# Designing a nanobody against a winged helix-turn-helix regulator: a review of the interface

The target is a winged helix-turn-helix transcriptional regulator from the TACK group of archaea, a fold best known for binding DNA. The binder is a nanobody of 120 residues.

Target sequence: MPCGRRSTRKEKPVEGGKEGAKLDDLSKKILDTMKKLGKPVKCGDIAKELGVPVQQVTGKMRSLMKSGLVKKGEGGTYTLA

Starting nanobody sequence: QVQLQESGGGLVQAGGSLRLSCAASGSDSEIFAVDWDRQAPGKQRELVATIFGYAPPDYADSVKGRFTISRDNAKNTVYLQMNSLKPEDTAVYYCNALALSPSYRVSRYWGQGTQVTVSS

Predicted complex (target, then binder):
Amino acid sequence: MPCGRRSTRKEKPVEGGKEGAKLDDLSKKILDTMKKLGKPVKCGDIAKELGVPVQQVTGKMRSLMKSGLVKKGEGGTYTLA
Amino acid sequence: QVQLQESGGGLVQAGGSLRLSCAASGSDSEIFAVDWDRQAPGKQRELVATIFGYAPPDYADSVKGRFTISRDNAKNTVYLQMNSLKPEDTAVYYCNALALSPSYRVSRYWGQGTQVTVSS
């Protein structure tokens, strides 16, 4: 059974299928921070809020966009989807 | 887990309108996106429209200006308003939802579909 990380263009639903993937701790913190800030933000802003290197945030941001939870905004910012 | 139920399909003349509903129940999950897809006989399923929790909605080029996706949060229901219907819009319409559980699991849930038939 394929898992849909995006739209339904690829696969049929499966009744009784497996639970989806669990986000790691950094991904949770990034999403929570974006909800807290409530506006388009840059990865640097998130990194400052979390006290982590910005490279960790940029790497996770790509994964979160692929999962459909985050979209790219204007001027290098990101928003919740 | 999230359960989705589509309704509002039917038979309509070309030029007419229908409103499809996708009612969500059964979970505390946060819905990040709800898609409407359609599949016509002998064709691949295609994405029609998406409504997000935070971002503006997206539409397939073939339906822009005719279809509008919207949400009523009080009813946990997403709507697809379909205007200026054409015979080419004939298909089974499916909703699906991208959800994030309180335990931070990402899952996609699907409805069973509702038939839309547009006669000329």

Every structure and outcome here is computed, and no experiment has yet tested any of these effects.

The site combines a glycine-rich strand (Gly16 to Ala21), the neighboring Leu23, a helix face with Lys28, Leu31, Asp32 and Lys35, and a greasy patch formed by Leu69, Leu80 and the C-terminal Ala81. Lysines surround these surfaces.

In the starting model, the binder's CDR1 sets Glu30 against target Lys35 and Phe32 on Leu69. In CDR2, Phe52, Tyr54 and Ala55 cover the C-terminal end, while Asp58 pairs with Lys71. CDR3 does the most: Leu98 sits on Gly68, Leu100 on Leu23, Tyr104 reaches Leu23, Lys28 and Asp32, and Arg105, Val106 and Ser107 line the glycine-rich strand.

## 1. P56G

This candidate replaces Pro56 in the binder's CDR2, a residue with no steady contact to the target. The substitution swaps a rigid side chain for none at all.

Computed binding goes up, and P56G joins the working design. Gly56 touches nothing either, and Gly53 nearby even loses a backbone hydrogen bond to Ala81. The contacts therefore don't explain the gain; a more flexible loop is one possible reason.

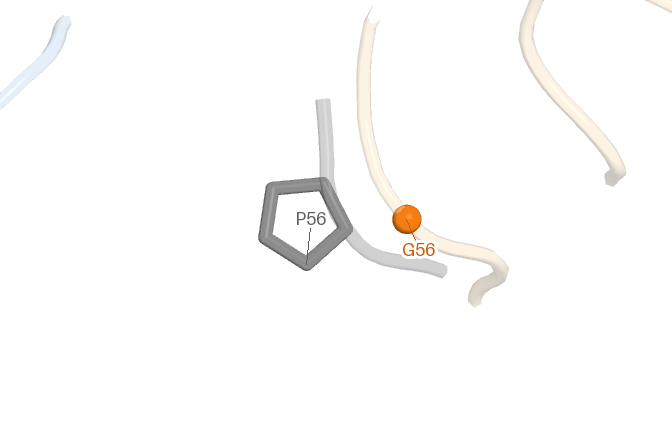
P56G in CDR2, with the old side chain in gray and the new residue in orange; no target residue is close enough to be drawn. These views use one predicted model apiece and draw its polar contacts as dashes; only those that persist from model to model count as bonds in the text.

## 2. F52W and L98G

Two substitutions come together. Phe52 in CDR2 rests on target Ala81, and F52W enlarges that aromatic ring. Leu98 in CDR3 covers Gly68 and Leu69, and L98G removes its side chain.

The pair is predicted to destabilize the complex severely, so the working design is unchanged. Trp52 spreads over Gly68, Lys71 and Ala81, but Gly98 touches nothing steadily, and Leu100 loses Leu23. The lost greasy contact may matter, though this candidate alone can't divide the blame.

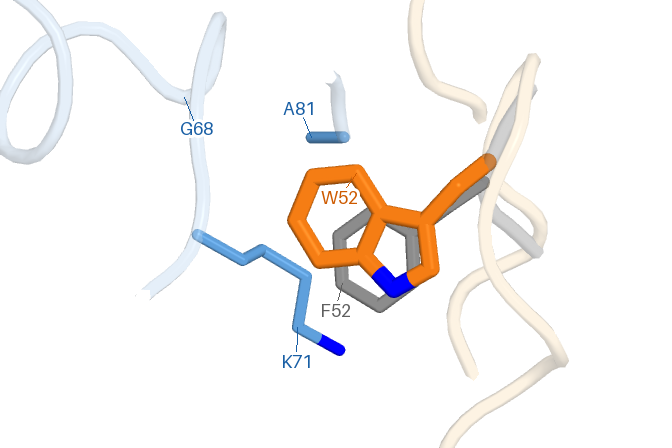
F52W in CDR2, drawn with target residues Gly68, Lys71 and Ala81.

## 3. F52W

Here the tryptophan is tried alone, with Leu98 left in place. Phe52 still starts from its contact with target Ala81.

The candidate ranks lower than the working design, which stands. Trp52 keeps the contact with Ala81 and adds no other, so the extra bulk may simply be poorly accommodated. Because the drop is smaller than for the pair, L98G probably added harm of its own.

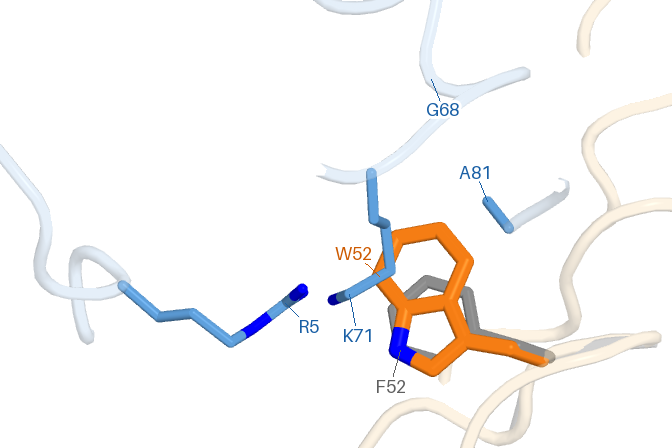
F52W as a single substitution, drawn with target residues Arg5, Gly68, Lys71 and Ala81.

## 4. S103T and R108K

Both substitutions are conservative and both lie in CDR3. Ser103 only grazes target Lys22. Arg108 sits near target Arg9, a like charge, and R108K keeps that positive charge on a different side chain.

Computed binding goes down sharply, and the working design is kept. The model doesn't settle on a placement for this candidate, so there are no new contacts to interpret. Nor do the old ones say which substitution is responsible.

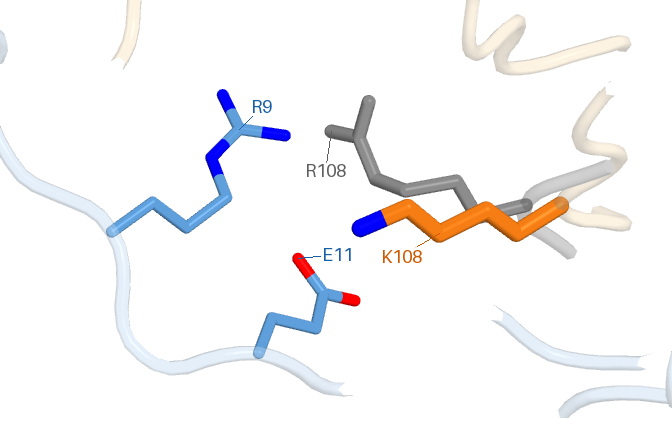
R108K laid onto the earlier design's pose, with target residues Arg9 and Glu11.

## 5. S107Q

Ser107 in CDR3 uses its small side chain to hydrogen-bond to the backbone of target Lys18 and Gly20. S107Q offers a longer side chain that is still polar.

The outcome is level: predicted binding barely moves, and the working design keeps its serine. Gln107 gives up the hydrogen bonds but lies against Glu19 and Gly20. The new packing may roughly offset what is lost.

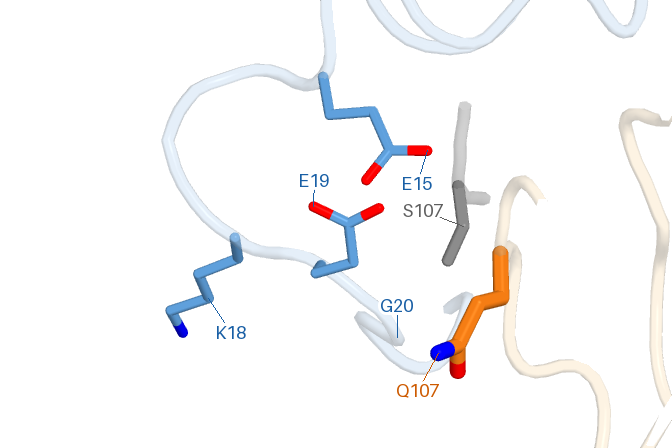
S107Q beside target residues Glu15, Lys18, Glu19 and Gly20.

## 6. F32L and V106A

Phe32 in CDR1 lies on target Leu69. Val106 in CDR3 covers Leu23 and pairs backbone to backbone with Ala21. F32L replaces the ring with a branched chain, and V106A trims the valine.

This pair is predicted to destabilize the complex by a wide margin, leaving the working design as it was. No reliable pose emerges. Both substitutions reduce greasy surface, which could weaken the packing, but their separate shares are unknown.

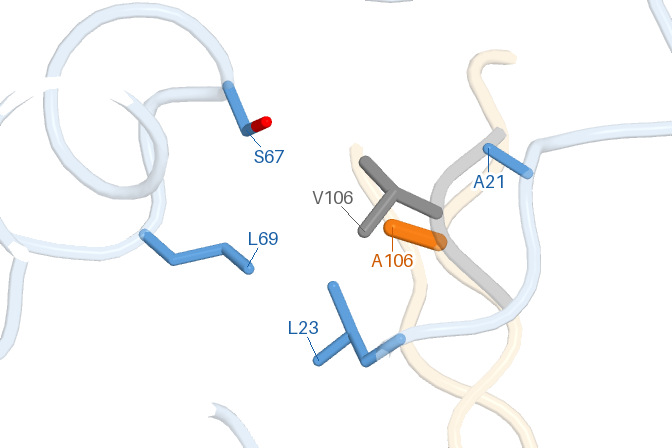
V106A in CDR3, drawn with target residues Ala21, Leu23, Ser67 and Leu69.

## 7. T50Q and Y109L

Thr50 in CDR2 has no steady target contact, whereas Tyr109 in CDR3 lies on Gly17. T50Q lengthens a polar side chain; Y109L trades an aromatic one for an aliphatic one.

The candidate ranks far lower, and neither substitution is carried forward. Gln50 and Leu109 both lack steady contacts. Elsewhere Gly53 regains its backbone bond to Ala81, but Arg105 loses Glu19 and Ser107 loses its bond to Gly20. Losing the tyrosine's packing on the glycine strand may contribute.

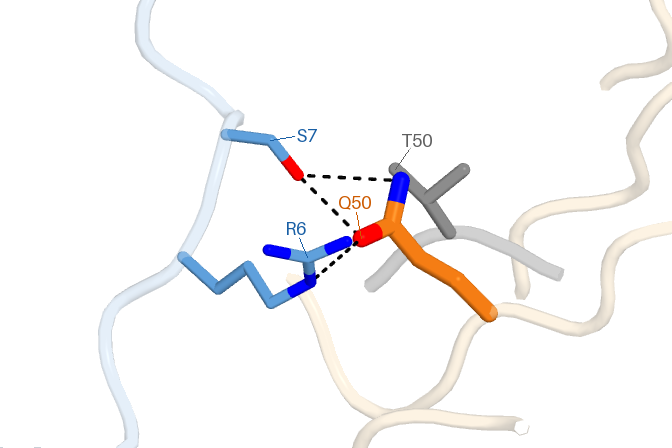
T50Q in CDR2, drawn with target residues Arg6 and Ser7.

## 8. R108I

Arg108 is now changed alone. It sits close to the like-charged Arg9 of the target, and R108I removes the positive charge in favor of a greasy side chain.

Despite the relief of that apparent repulsion, computed binding drops steeply; the working design retains Arg108. The model again gives no dependable placement. The recorded contacts don't explain why the arginine matters, only that its nearness to Arg9 is a poor argument for replacing it.

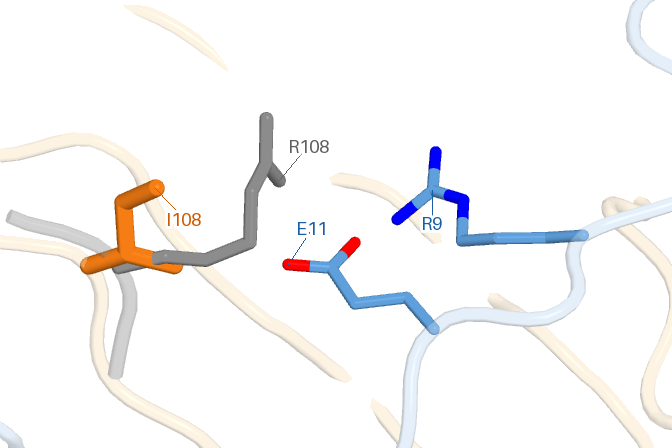
R108I laid onto the earlier design's pose, with target residues Arg9 and Glu11.

## 9. F32W and G53K

Phe32 in CDR1 still rests on target Leu69, and F32W gives it a larger aromatic side chain. In CDR2, Gly53 only brushes Ala81, and G53K adds a long, positively charged one.

Predicted binding improves, and both substitutions enter the working design. Trp32 reaches Leu31, Lys35, Leu69, Leu80 and Ala81, with side-chain hydrogen bonds to the backbone of Leu69 and Ala81. Lys53 still only brushes Ala81. The broader aromatic contact is a plausible reason, but the pair doesn't isolate it.

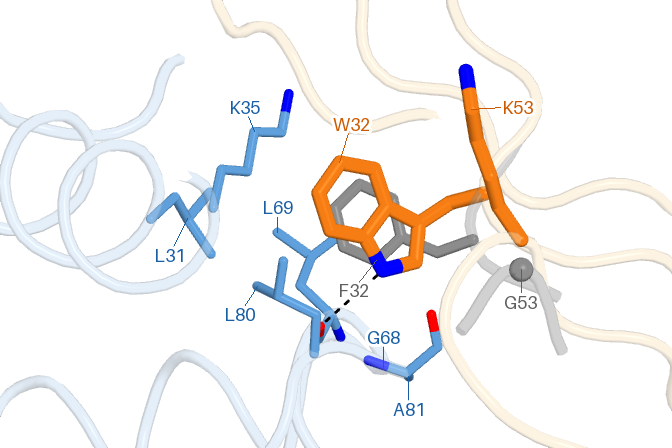
F32W and G53K, drawn with target residues Leu31, Lys35, Gly68, Leu69, Leu80 and Ala81.

## 10. L98F and R108N

Leu98 in CDR3 covers target Gly68, and L98F makes it aromatic. Arg108, still near Arg9, becomes a shorter, neutral side chain through R108N.

The candidate ranks lower, so the working design doesn't change. The pose shifts: Phe98 covers Ser67, Gly68 and Leu69, Asn108 gains a backbone bond to Lys18, and framework Trp110 moves onto Gly16 and Gly17. Val106, however, leaves Leu23. More contacts don't bring better predicted binding here, and the contacts don't settle why.

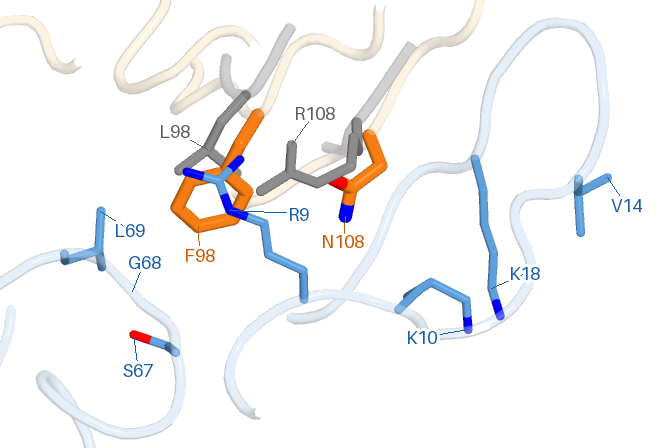
L98F and R108N, drawn with target residues Arg9, Lys10, Val14, Lys18, Ser67, Gly68 and Leu69.

## 11. Y104K and R105S

These CDR3 neighbors are both busy. Tyr104 packs on target Leu23 and Lys28, bonds to Asp32 through its side chain and pairs with Leu23 through its backbone. Arg105 lies along Glu19, Gly20 and Lys22 and bonds to the backbone of Gly20. Y104K and R105S replace both side chains.

The complex is predicted to be strongly destabilized, and the working design holds. No trustworthy pose results. Removing an aromatic ring beside Leu23 and placing a positive charge near Lys28 is a likely problem, though R105S may contribute as well.

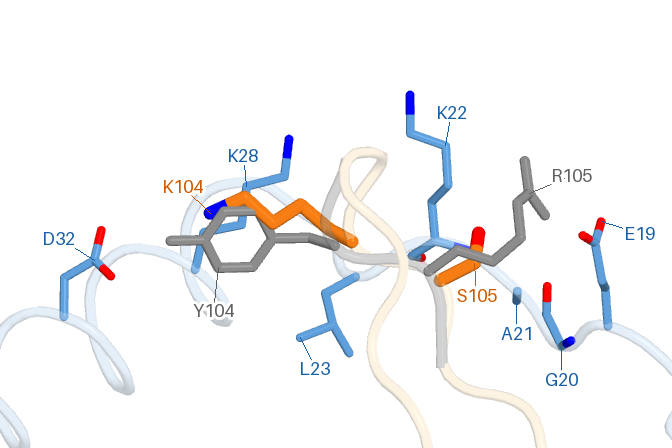
Y104K and R105S laid onto the earlier design's pose, with target residues Glu19, Gly20, Ala21, Lys22, Leu23, Lys28 and Asp32.

## 12. W32F

This substitution returns position 32 to phenylalanine while keeping Lys53. Trp32 currently spans Leu31, Lys35, Leu69, Leu80 and Ala81 and bonds to the target backbone.

Predicted binding is essentially unchanged, and the working design keeps Trp32. Phe32 covers only Leu69, and Trp110 loses Val14. An aromatic ring may be what this position mainly needs. The result also hints that Lys53 contributed to the earlier gain, although its contacts don't show how.

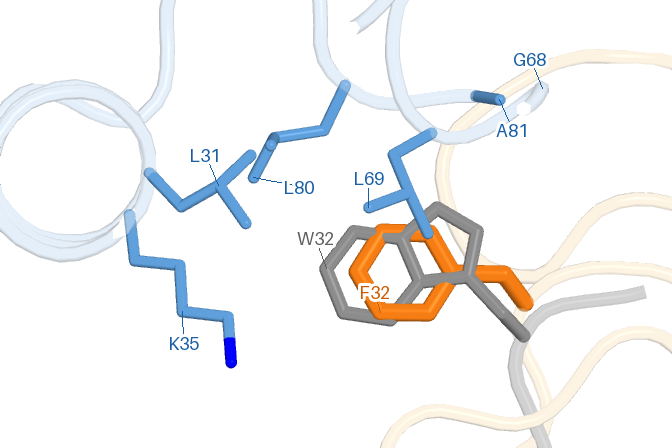
W32F, drawn with target residues Leu31, Lys35, Gly68, Leu69, Leu80 and Ala81.

## 13. W32L and K53Q

Trp32, with its wide contact over the greasy patch, becomes leucine. Lys53, which just grazes target Ala81, becomes the neutral glutamine.

Computed binding goes down heavily, and both substitutions are dropped. Leu32 keeps only Leu69, Gln53 still just grazes Ala81, and Val106 picks up Leu69. Loss of the aromatic side chain is a reasonable suspect, with loss of the lysine's charge as a possible partner.

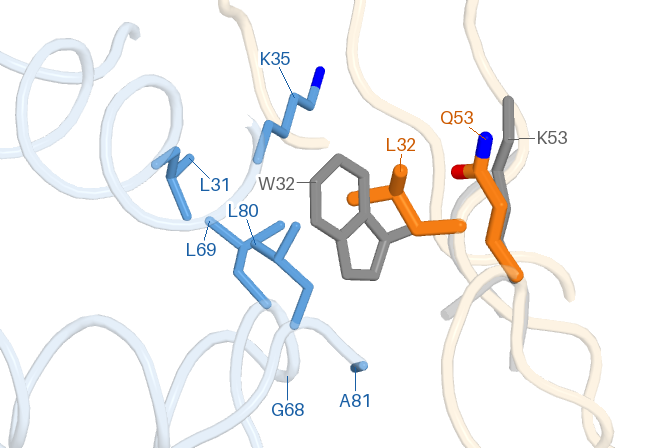
W32L and K53Q, drawn with target residues Leu31, Lys35, Gly68, Leu69, Leu80 and Ala81.

## 14. Y104F and R105K

Both substitutions keep much of the original character. Y104F preserves the ring over target Leu23 and Lys28 but lacks the hydroxyl that reaches Asp32. R105K preserves the charge beside Glu19 but not the shape of arginine, which also bonds to the backbone of Gly20.

The candidate nonetheless ranks far lower, and the working design remains. Phe104 keeps its packing and backbone pairing but loses Asp32. Lys105 forms a salt bridge with Glu19 and loses Gly20. The pose shifts, and Trp32 gives up Leu80 and a bond to Ala81. The missing polar contacts may be costly, in shares that can't be separated.

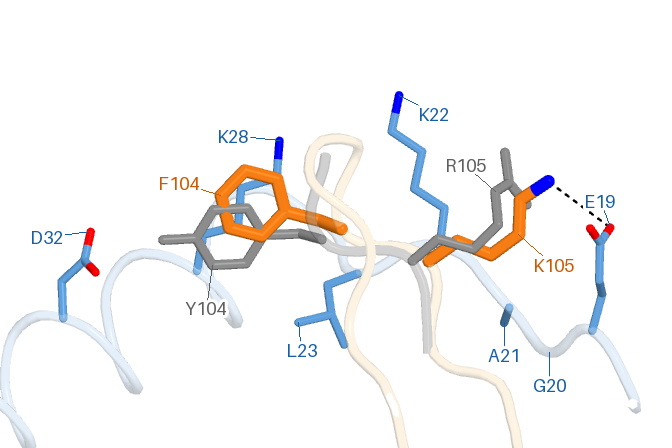
Y104F and R105K, drawn with target residues Glu19, Gly20, Ala21, Lys22, Leu23, Lys28 and Asp32.

## 15. L100F

Leu100 in CDR3 makes light contact with target Leu23 and Leu31. L100F keeps the position greasy but introduces an aromatic ring.

A large predicted loss follows, and Leu100 stays in the working design. The model finds no firm placement for the candidate. Since the substitution is single, the loss belongs to it; a ring may be too bulky for this spot.

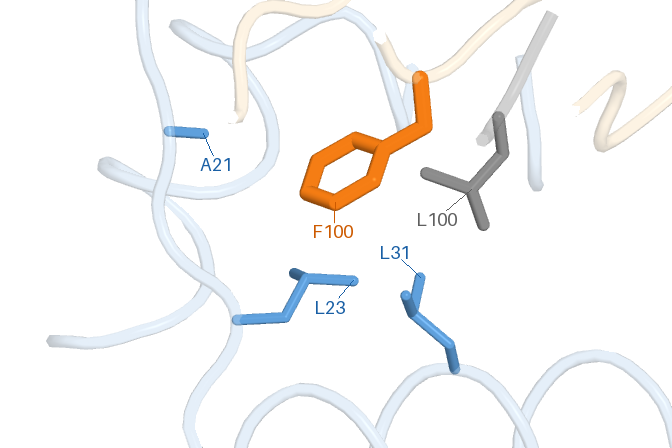
L100F, drawn with target residues Ala21, Leu23 and Leu31.

## 16. E30F and D58N

Two acidic residues are neutralized together. Glu30 in CDR1 forms a salt bridge with target Lys35, and Asp58 in CDR2 forms one with Lys71. E30F brings in an aromatic side chain, D58N a neutral polar one.

The substitutions are predicted to destabilize the complex, and the working design keeps both acids. Phe30 has no steady contact and Asn58 hardly meets Lys71. Arg108 gains a backbone bond to Lys18, but Tyr104 loses Asp32. Losing two charge pairs fits the decline, without showing which counts more.

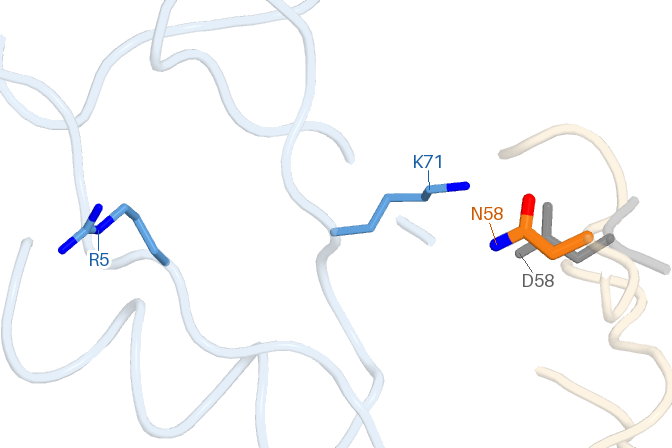
D58N in CDR2, drawn with target residues Arg5 and Lys71.

## 17. D35P and D58E

The binder's Asp35, in CDR1, forms a salt bridge with target Arg9, which D35P removes. Asp58 pairs with Lys71, and D58E lengthens the side chain while keeping its negative charge.

Computed binding rises, and both substitutions join the working design. Glu58 maintains the salt bridge with Lys71, while Pro35 has no steady contact. In the shifted pose, Arg108 bonds to the backbone of Lys18 and, through its side chain, of Ser67; Trp110 trades Val14 for Glu15, and Trp32 loses its bond to Ala81. The new Arg108 bonds may help, but neither substitution can be credited alone.

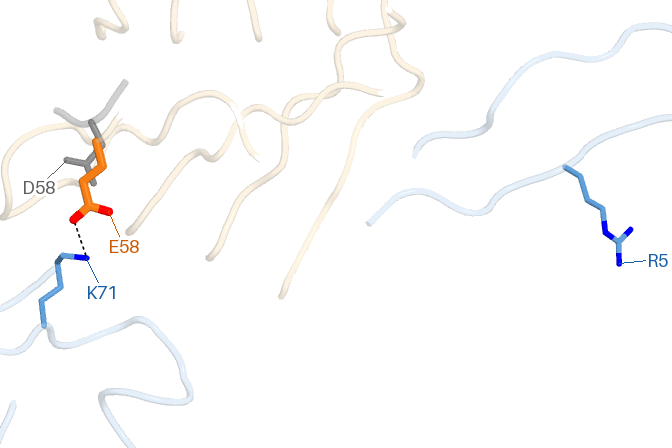
D58E in CDR2, drawn with target residues Arg5 and Lys71.

## 18. W32M and L100W

Trp32 covers Lys35, Leu69, Leu80 and Ala81 and bonds to the backbone of Leu69; W32M makes it flexible and non-aromatic. Leu100 lies on Leu23, and L100W gives it a much larger ring.

The candidate ranks far below the working design, which is retained. Met32 only skims Leu69 and Ala81. Trp100 reaches Leu31, Lys35 and Leu69 but leaves Leu23. An aromatic group at 100 doesn't appear to replace one at 32.

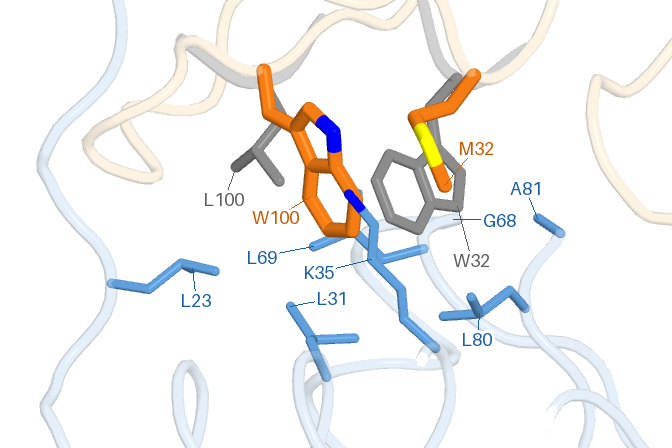
W32M and L100W, drawn with target residues Leu23, Leu31, Lys35, Gly68, Leu69, Leu80 and Ala81.

## The final design and what this target wants

The best design overall carries F32W, D35P, G53K, P56G and D58E. It ranks far higher than the starting nanobody in predicted binding, and the model places its interface with confidence.

Final nanobody sequence: QVQLQESGGGLVQAGGSLRLSCAASGSDSEIWAVPWDRQAPGKQRELVATIFKYAGPEYADSVKGRFTISRDNAKNTVYLQMNSLKPEDTAVYYCNALALSPSYRVSRYWGQGTQVTVSS

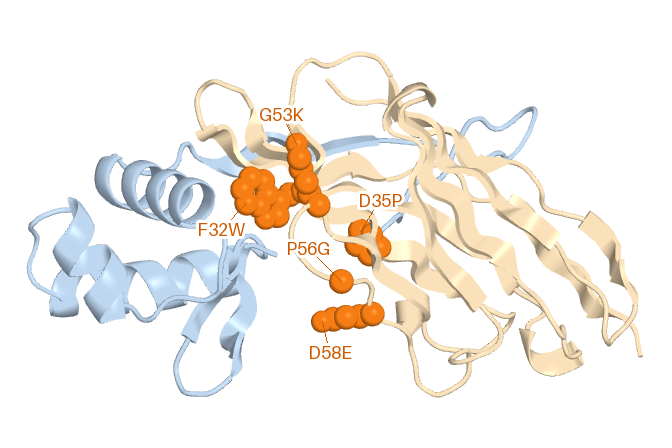
The whole final complex, with the target in pale blue, the binder in pale orange and the side chains that differ from the start as orange spheres.

The predictions favor an aromatic residue at binder position 32, over Leu69 and the C-terminal end. Tryptophan and phenylalanine rank about equally there, while every candidate with leucine or methionine falls far behind, always alongside another substitution. Phenylalanine is the better choice at 52, where tryptophan alone ranks lower. Leucine is favored at 100, next to Leu23, and more tentatively at 98, where both alternatives came with other changes.

The target's lysines favor acids facing them: Glu30 toward Lys35, and Glu58 or Asp58 toward Lys71. Neutralizing both positions together is unfavorable. Lys53 looks helpful, but its contacts don't say why.

Along the glycine-rich strand and Leu23, the predictions favor keeping Tyr104 and Arg105 as a pair, since even close substitutes made together cost a great deal. Arg108 also deserves to stay: isoleucine alone is very unfavorable, and the lysine and asparagine candidates also lose ground. Position 107 is more tolerant, accepting serine or glutamine. Val106 and Tyr109 are best left alone until each is tested singly.

Two habits are worth avoiding. One is judging a residue only by its contacts, because P56G helps without touching the target. The other is adding bulk to gain contacts, because larger rings at 52 and 100 don't improve predicted binding.